# Mutating a minibinder against a bacterial four-helix bundle protein

Our target is a bacterial four-helix bundle protein: MTGYVELKVWGKAMDFAAAIYSLAPSMPKSELYGMTSQMQRAAASVPANIAEGYQRGTRKDYARFISIARGSLAETETFLRLATRVGHLTPEATTAPLAMADELSRMLTRLKEKLDGHPLGQPGAAS

We start from this minibinder: SVAKSLDTLLDVLKKNGLRTEAAKYYHDKAEKALNKYKKNGDPDDLAEAERWMVKLIKQLAAE

Folding the sequences together gives this model.
């Protein structure tokens, strides 16, 4: 249980998802089952896919789920920028979440490169 | 602390996005385990809260 919970990237992804969920009171109620719901689902997908990939037990599967997480992160960023463009959020309200997304994107890219680049002799890895 | 971080995360998720009975169920289980940990300090209860939090986030991602 603790392996993916201890991952720095999973913790950052959880913090990011929480930041996105915290934006809900700023969104109009008309978006509750629209943009707000879709943005929240995309945000939750980031840490969910990191955890899923880690639990799969192969480097190839882990890398695949990291790629899915990167896609979900980009989708969430798109919703943040769309929300600003349509007047639902101010640019100020999205500054911190977008900075978190940028940091998380760099961490996921480095993790993906590590998983694609070389076999790692990690404890618990299938031989 | 991990417990304080989990407590904050559970509160945010409850207030802003529990839309299904499954999500509500996982949240309730995580919150109860965390509350036990706060009372008794047993690391097994904190680990249980973390397991339910992972189930919750996976459920939210599927919605």

Every structure and every effect on binding that I describe is computed, not measured.

## The flank of target Tyr21

The first design carries three binder mutations, Leu13Phe in helix 1 and Arg51Ala and Leu60Met in helix 3, and it is predicted to bind more strongly than the start. Phe13 rests against target Tyr21, as the leucine does, and Met60 settles onto that same ring, which Leu60 only grazes. Ala51 gives up a faint contact with target Met1. We cannot divide the credit, and all three mutations go into our best design so far, the incumbent.

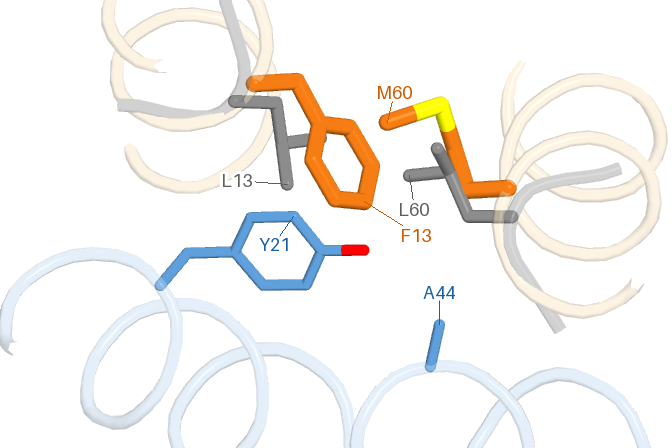
Leu60Met and Leu13Phe near target Tyr21 and Ala44, with old side chains in gray, new ones in orange and target residues in blue. Dashes in these pictures mark polar contacts in a single prediction; some don't hold up in repeat predictions, and the text doesn't count them.

Now take Met60Leu, a simple reversal: predicted binding goes up. The leucine again only brushes target Tyr21, Arg41 and Ala44, but binder Phe13 reaches target Met14, and binder Asn16 and Arg19 gain hydrogen bonds. Perhaps leucine lets the rest of the binder seat better. This becomes the incumbent, keeping Leu13Phe and Arg51Ala.

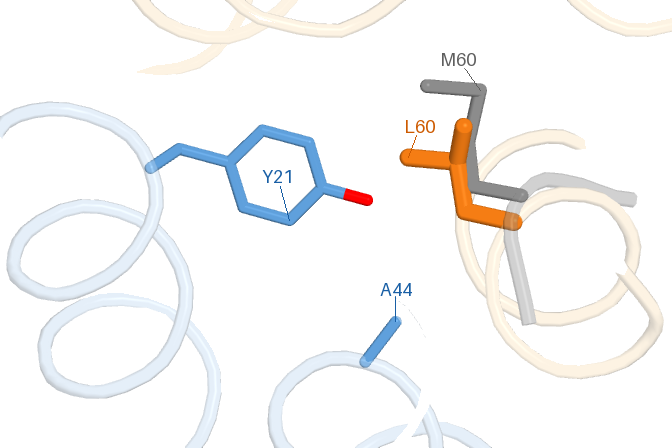
Met60Leu beside target Tyr21 and Ala44.

## The surface around target Met14

Relative to the incumbent, Met53Tyr, Leu60Ile and Glu63Trp make a far poorer binder in the prediction. Binder Met53 normally lies against target Trp10 and Met14, while Leu60 and the terminal Glu63 make only glancing contacts. The variant cannot be placed reliably, so I have no new contacts to read. A rigid tyrosine may fit badly where flexible methionine sits, but either of the other mutations could be responsible.

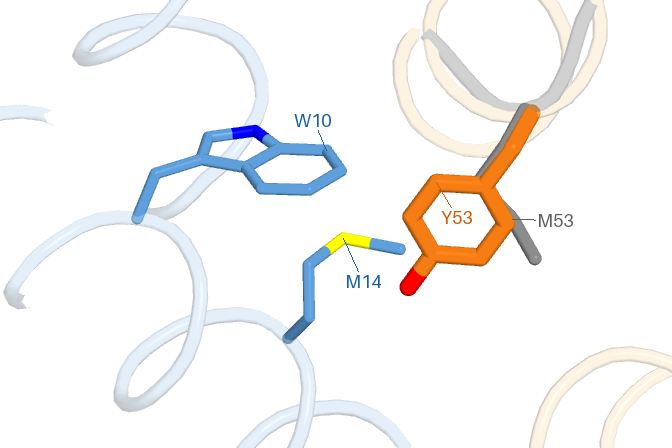
Met53Tyr laid onto the incumbent's pose, with target Trp10 and Met14.

Here's my read on Leu9His, Asn16Glu and Ile57Lys: a large predicted loss in affinity. In the incumbent, Leu9 touches target Met14, Asn16 lies on target Tyr21, and Ile57 nestles among target Met14, Ala44, Pro47 and Ala48. No dependable binding mode emerges for the variant. Burying charge is costly, so I suspect the lysine, although it comes with two other changes.

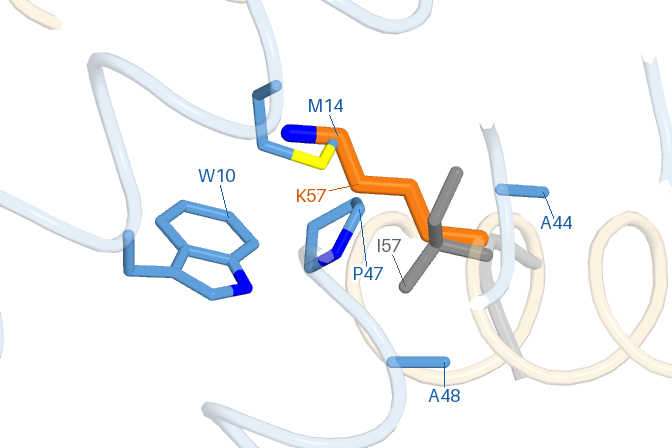
Ile57Lys overlaid on the incumbent's pose, among target Trp10, Met14, Ala44, Pro47 and Ala48.

The design with Leu9Glu, Lys58Asn and Leu60Trp is expected to bind much more weakly than the incumbent. The binder adopts a different pose, with Glu9 at target Gly57, Asn58 at target Lys8, and Trp60 at target Leu111 and Lys114. Gone are Leu9's contact with target Met14 and Lys58's salt bridge to target Glu52. Losing a nonpolar anchor and a charge pair together plausibly undoes the original fit.

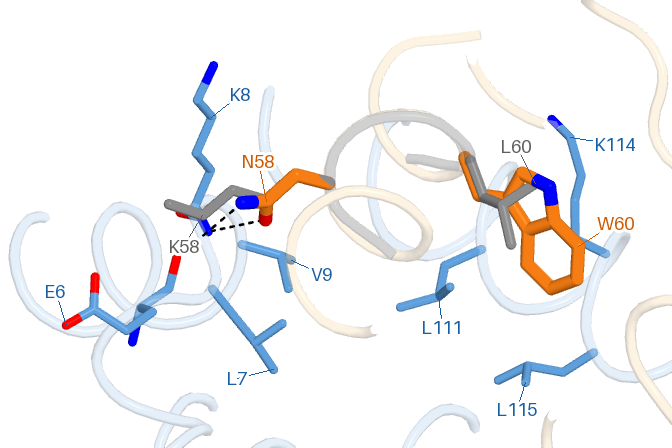
Lys58Asn and Leu60Trp near target Lys8, Leu111 and Lys114, with the old binder laid onto the new pose.

## Around target Ala18 and Ser37

With Val12Leu alone, in helix 1, computed binding drops sharply. Both side chains touch target Ala18 and Tyr21, so the local contacts don't explain it. Farther along, binder Arg19 loses its hold on target Leu32 and Ser37, while a few contacts form elsewhere. My inference is that the longer side chain nudges the helix out of position.

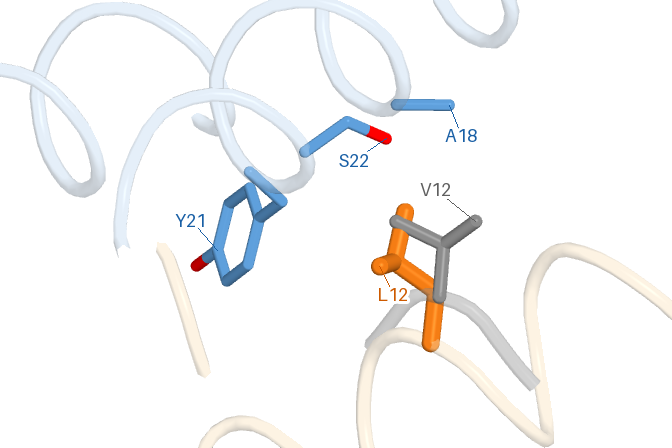
Val12Leu with target Ala18, Tyr21 and Ser22.

Against the same incumbent, Arg19Lys is modelled as a far poorer binder. This arginine, in the loop after helix 1, leans on target Ser37 and hydrogen-bonds to target Gln40 and the backbone of target Leu32. Lysine keeps only the bond to Gln40. In this particular background, its amine apparently cannot replace the network made by arginine's broad guanidinium group.

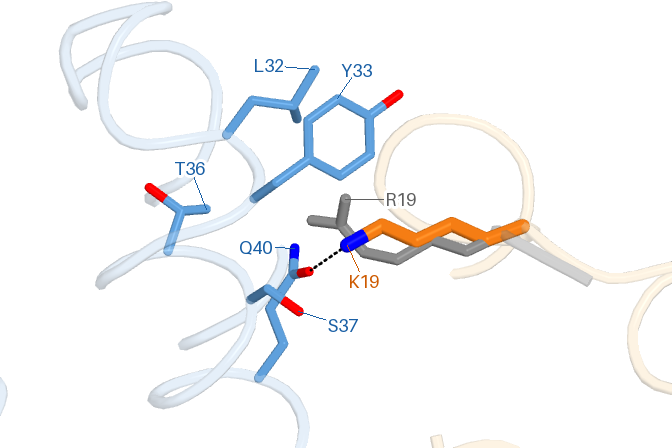
Arg19Lys among target Leu32, Tyr33, Ser37 and Gln40.

## The patch at target Ala44, Pro47 and Ala48

For Phe13Gln, Met53Tyr and Ile57Lys together, I read the prediction as a large loss in affinity. The incumbent's Phe13, Met53 and Ile57 all touch target Met14, and the variant has no trustworthy placement. Each replacement brings a polar group to a largely nonpolar surface, which is a likely reason, though I can't single one out.

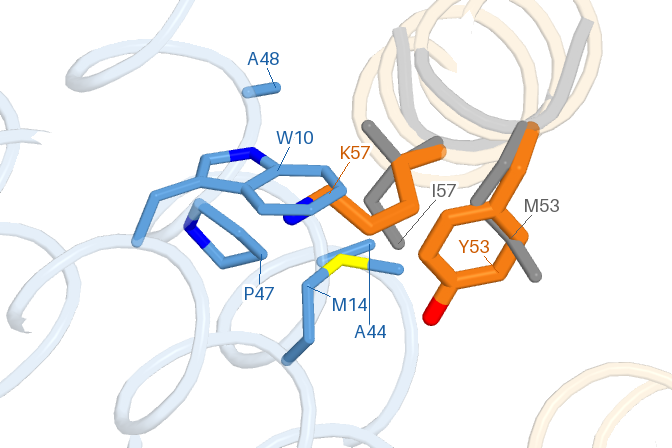
Ile57Lys and Met53Tyr on the incumbent's pose, with target Trp10, Met14, Ala44, Pro47 and Ala48.

The Asp11Lys, Phe13Leu and Ile57Leu design is predicted to bind more strongly than the incumbent. Binder position 11 has no lasting target contact either way. Leu13 keeps target Tyr21 but releases Met14 and Ala17, and Leu57 keeps target Ala44, Pro47 and Ala48 but also releases Met14.

Meanwhile, the start of helix 1 engages: binder Val2 meets target Leu7 and Trp10, and binder Ser5 hydrogen-bonds to the backbone of target Gly11. Binder Arg19 loses its bond to target Leu32 and its packing against Ser37. The gain may come from this reseating, but no mutation is tested alone. This is our new incumbent, carrying Asp11Lys, Arg51Ala and Ile57Leu.

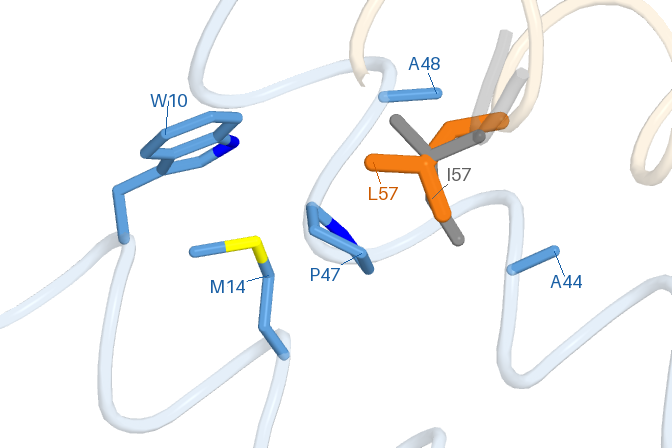
Ile57Leu with target Trp10, Met14, Ala44, Pro47 and Ala48.

Consider Val12Trp, Leu57Val and Ala61Lys: modelled binding falls steeply. Binder Val12 sits against target Ala18 and Tyr21, and binder Ala61 against target Ala44 and Ser45. Bulky replacements may crowd those spots, while valine may underfill the space Leu57 occupies. With no reliable structure for this complex, that remains conjecture.

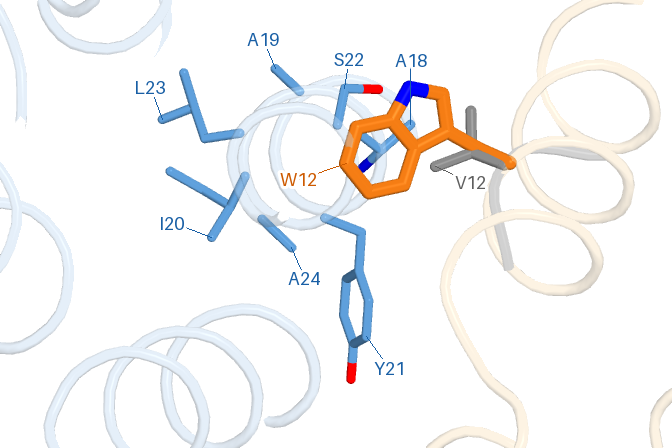
Val12Trp superimposed on the incumbent's pose, near target Ala18, Tyr21 and Ser22.

Compared with the incumbent, Leu9Ile, Arg19Lys and Leu60Ala give what is predicted to be a much poorer binder. Ile9 holds target Ala17 and Ala18 but loses Met14, Lys19 lacks arginine's hydrogen bond to target Ser37, and position 60 stays marginal. Binder Val2 and Ser5 also slip off target Leu7 and Gly11. Isoleucine branches closer to the backbone and may disturb how helix 1 lies, though its effect isn't isolated.

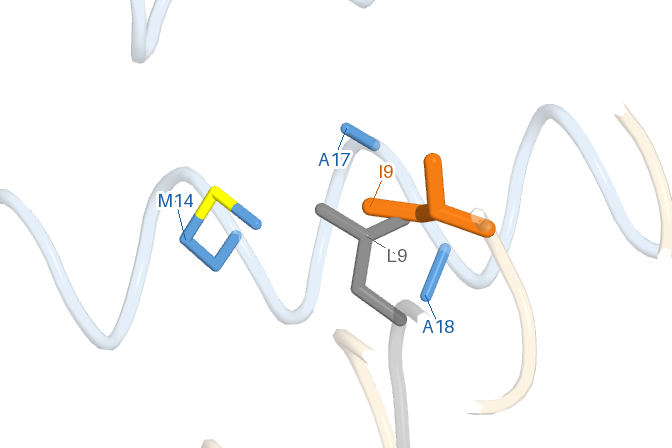
Leu9Ile beside target Met14, Ala17 and Ala18.

My read on Val2Lys, Leu57Phe and Lys58Gln is a large drop in expected affinity. Lys2 leaves target Trp10 and scarcely reaches Leu7. Phe57 picks up target Met14 and Ala17 but loses Ala48, and Gln58 reduces the salt bridge with target Glu52 to a hydrogen bond. Binder Ser5 also comes away from target Gly11 and Met14. Whatever the larger ring offers, it seems not to offset these losses.

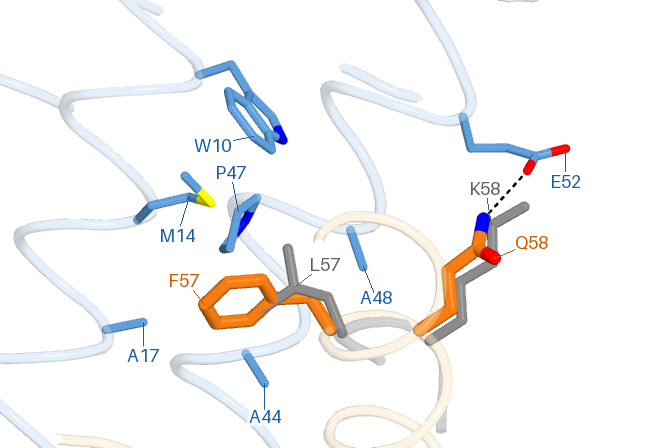
Leu57Phe and Lys58Gln with target Met14, Ala17, Ala44, Pro47, Ala48 and Glu52.

## Target Trp10 and the edge at Ser37

The Met53Gln design, a single change in helix 3, is expected to show far weaker binding than the incumbent. Methionine lies against target Trp10, whereas glutamine touches target Met14 instead. Contacts shift elsewhere too, with binder Leu57 losing target Ala44. The two side chains are similar in length, so I infer that the tryptophan's ring prefers a nonpolar thioether to an amide.

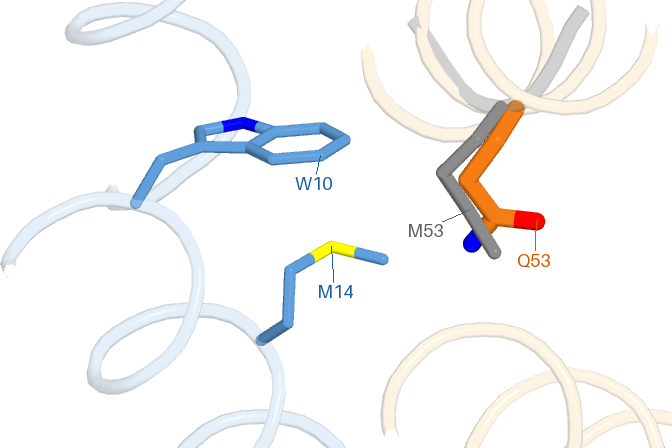
Met53Gln next to target Trp10 and Met14.

Now we revisit Arg19Lys, on the present incumbent: predicted binding stays about where it is. Here the arginine only hydrogen-bonds to target Ser37, and lysine just skims that residue. The same mutation is very costly in the earlier background, where arginine also holds target Leu32 and Gln40. Presumably there is now less to lose. The incumbent stays.

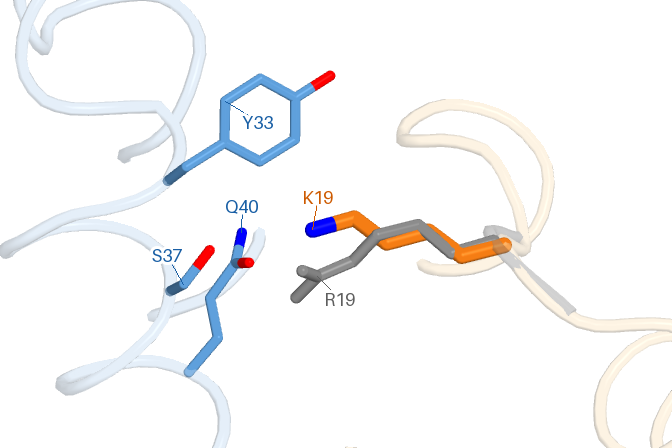
Arg19Lys with target Tyr33, Ser37 and Gln40.

Relative to the incumbent, Arg19Leu makes a roughly equivalent binder in the computation. Leucine has no persistent target contact, so the bond to target Ser37 disappears, while binder Asn16 gains a contact with target Pro25. That supports the idea that position 19 contributes little in this arrangement. Arginine is retained.

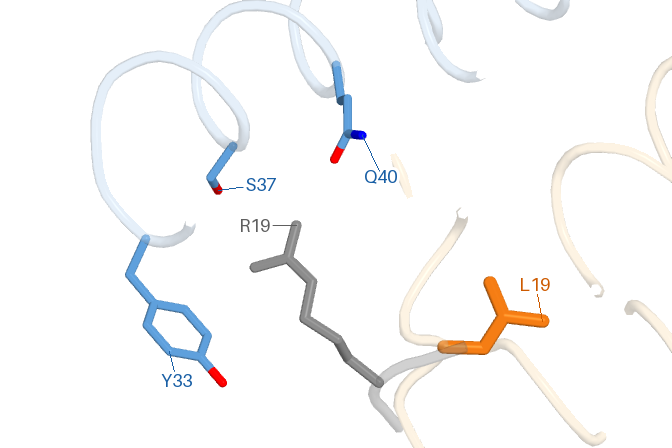
Arg19Leu near target Tyr33, Ser37 and Gln40.

## Along the target helix from Gly11 to Tyr21

Here's how I read Ser5Phe: a large loss in computed affinity. The binder's serine hydrogen-bonds to target Asp15 and the backbone of target Gly11. Phenylalanine touches target Gly11, Met14 and Asp15 but makes neither bond, and binder Leu57 and Ala61 both lose target Ala44. Glycine lets a neighboring helix come close, so a ring here probably acts as a wedge.

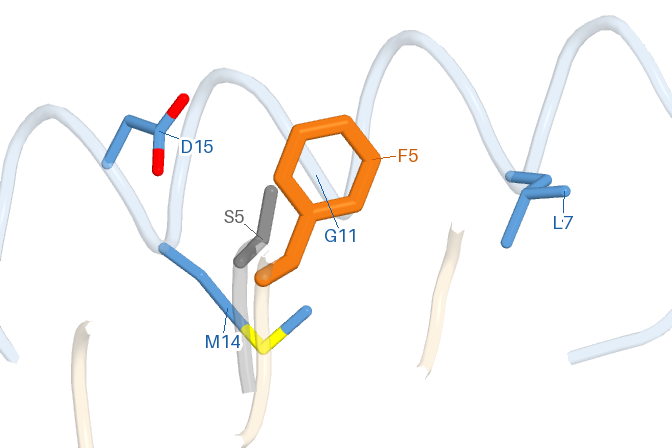
Ser5Phe among target Leu7, Gly11, Met14 and Asp15.

The Val12Trp, Asn16Tyr and Glu50Phe design is predicted to bind far more weakly than the incumbent. Binder Val12 and Asn16 normally rest on target Tyr21, with Asn16 bonding to its backbone, and binder Glu50 lies against target Trp10. The variant finds no convincing placement. Crowding at position 12 would agree with Val12Leu, but any of the new aromatic rings could contribute.

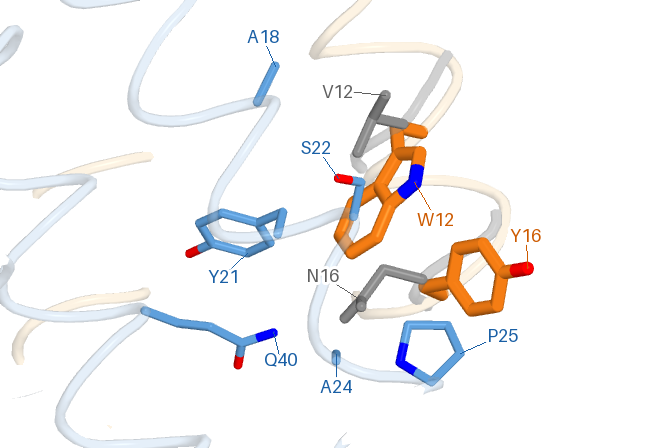
Val12Trp and Asn16Tyr laid onto the incumbent's pose, with target Ala18, Tyr21, Ala24, Pro25 and Gln40.

## What this target wants

The best design overall differs from the start by Asp11Lys, Arg51Ala and Ile57Leu, and it is predicted to bind far better, with a confidently modelled interface. Here is its sequence: SVAKSLDTLLKVLKKNGLRTEAAKYYHDKAEKALNKYKKNGDPDDLAEAEAWMVKLLKQLAAE

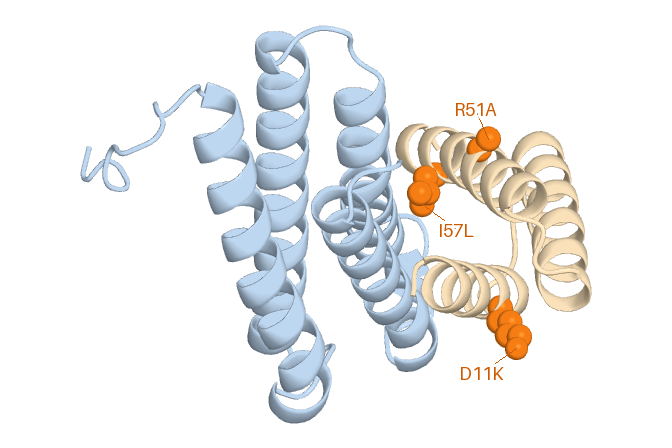
The whole complex, with the target in pale blue, the binder in pale orange and the side chains that differ from the start as orange spheres.

The predictions favor a nonpolar face of modestly sized side chains on binder helices 1 and 3. On helix 1, Val2 covers target Leu7 and Trp10, while Leu6, Leu9, Val12 and Leu13 follow the target from Met14 to Tyr21. On helix 3, Met53 and Val54 meet target Trp10, Leu57 sits on target Ala44, Pro47 and Ala48, and little Ala61 lies against target Ala44 and Ser45.

Around that face, they favor a few well-placed polar groups: a small hydrogen-bonding serine at binder position 5, Asn16 by the backbone of target Tyr21, and Lys58 opposite target Glu52. Binder Arg19 seems to matter only when it holds a wider network, and at position 60 leucine is preferred to methionine despite touching less.

The clearest things to avoid, from single mutations, are extra bulk at binder positions 5 and 12 and a polar amide at 53. The combined mutations also argue, less directly, against charge at 2, 9 and 57. On this target, the predictions favor side chains that let both helices lie close over larger ones that simply reach farther.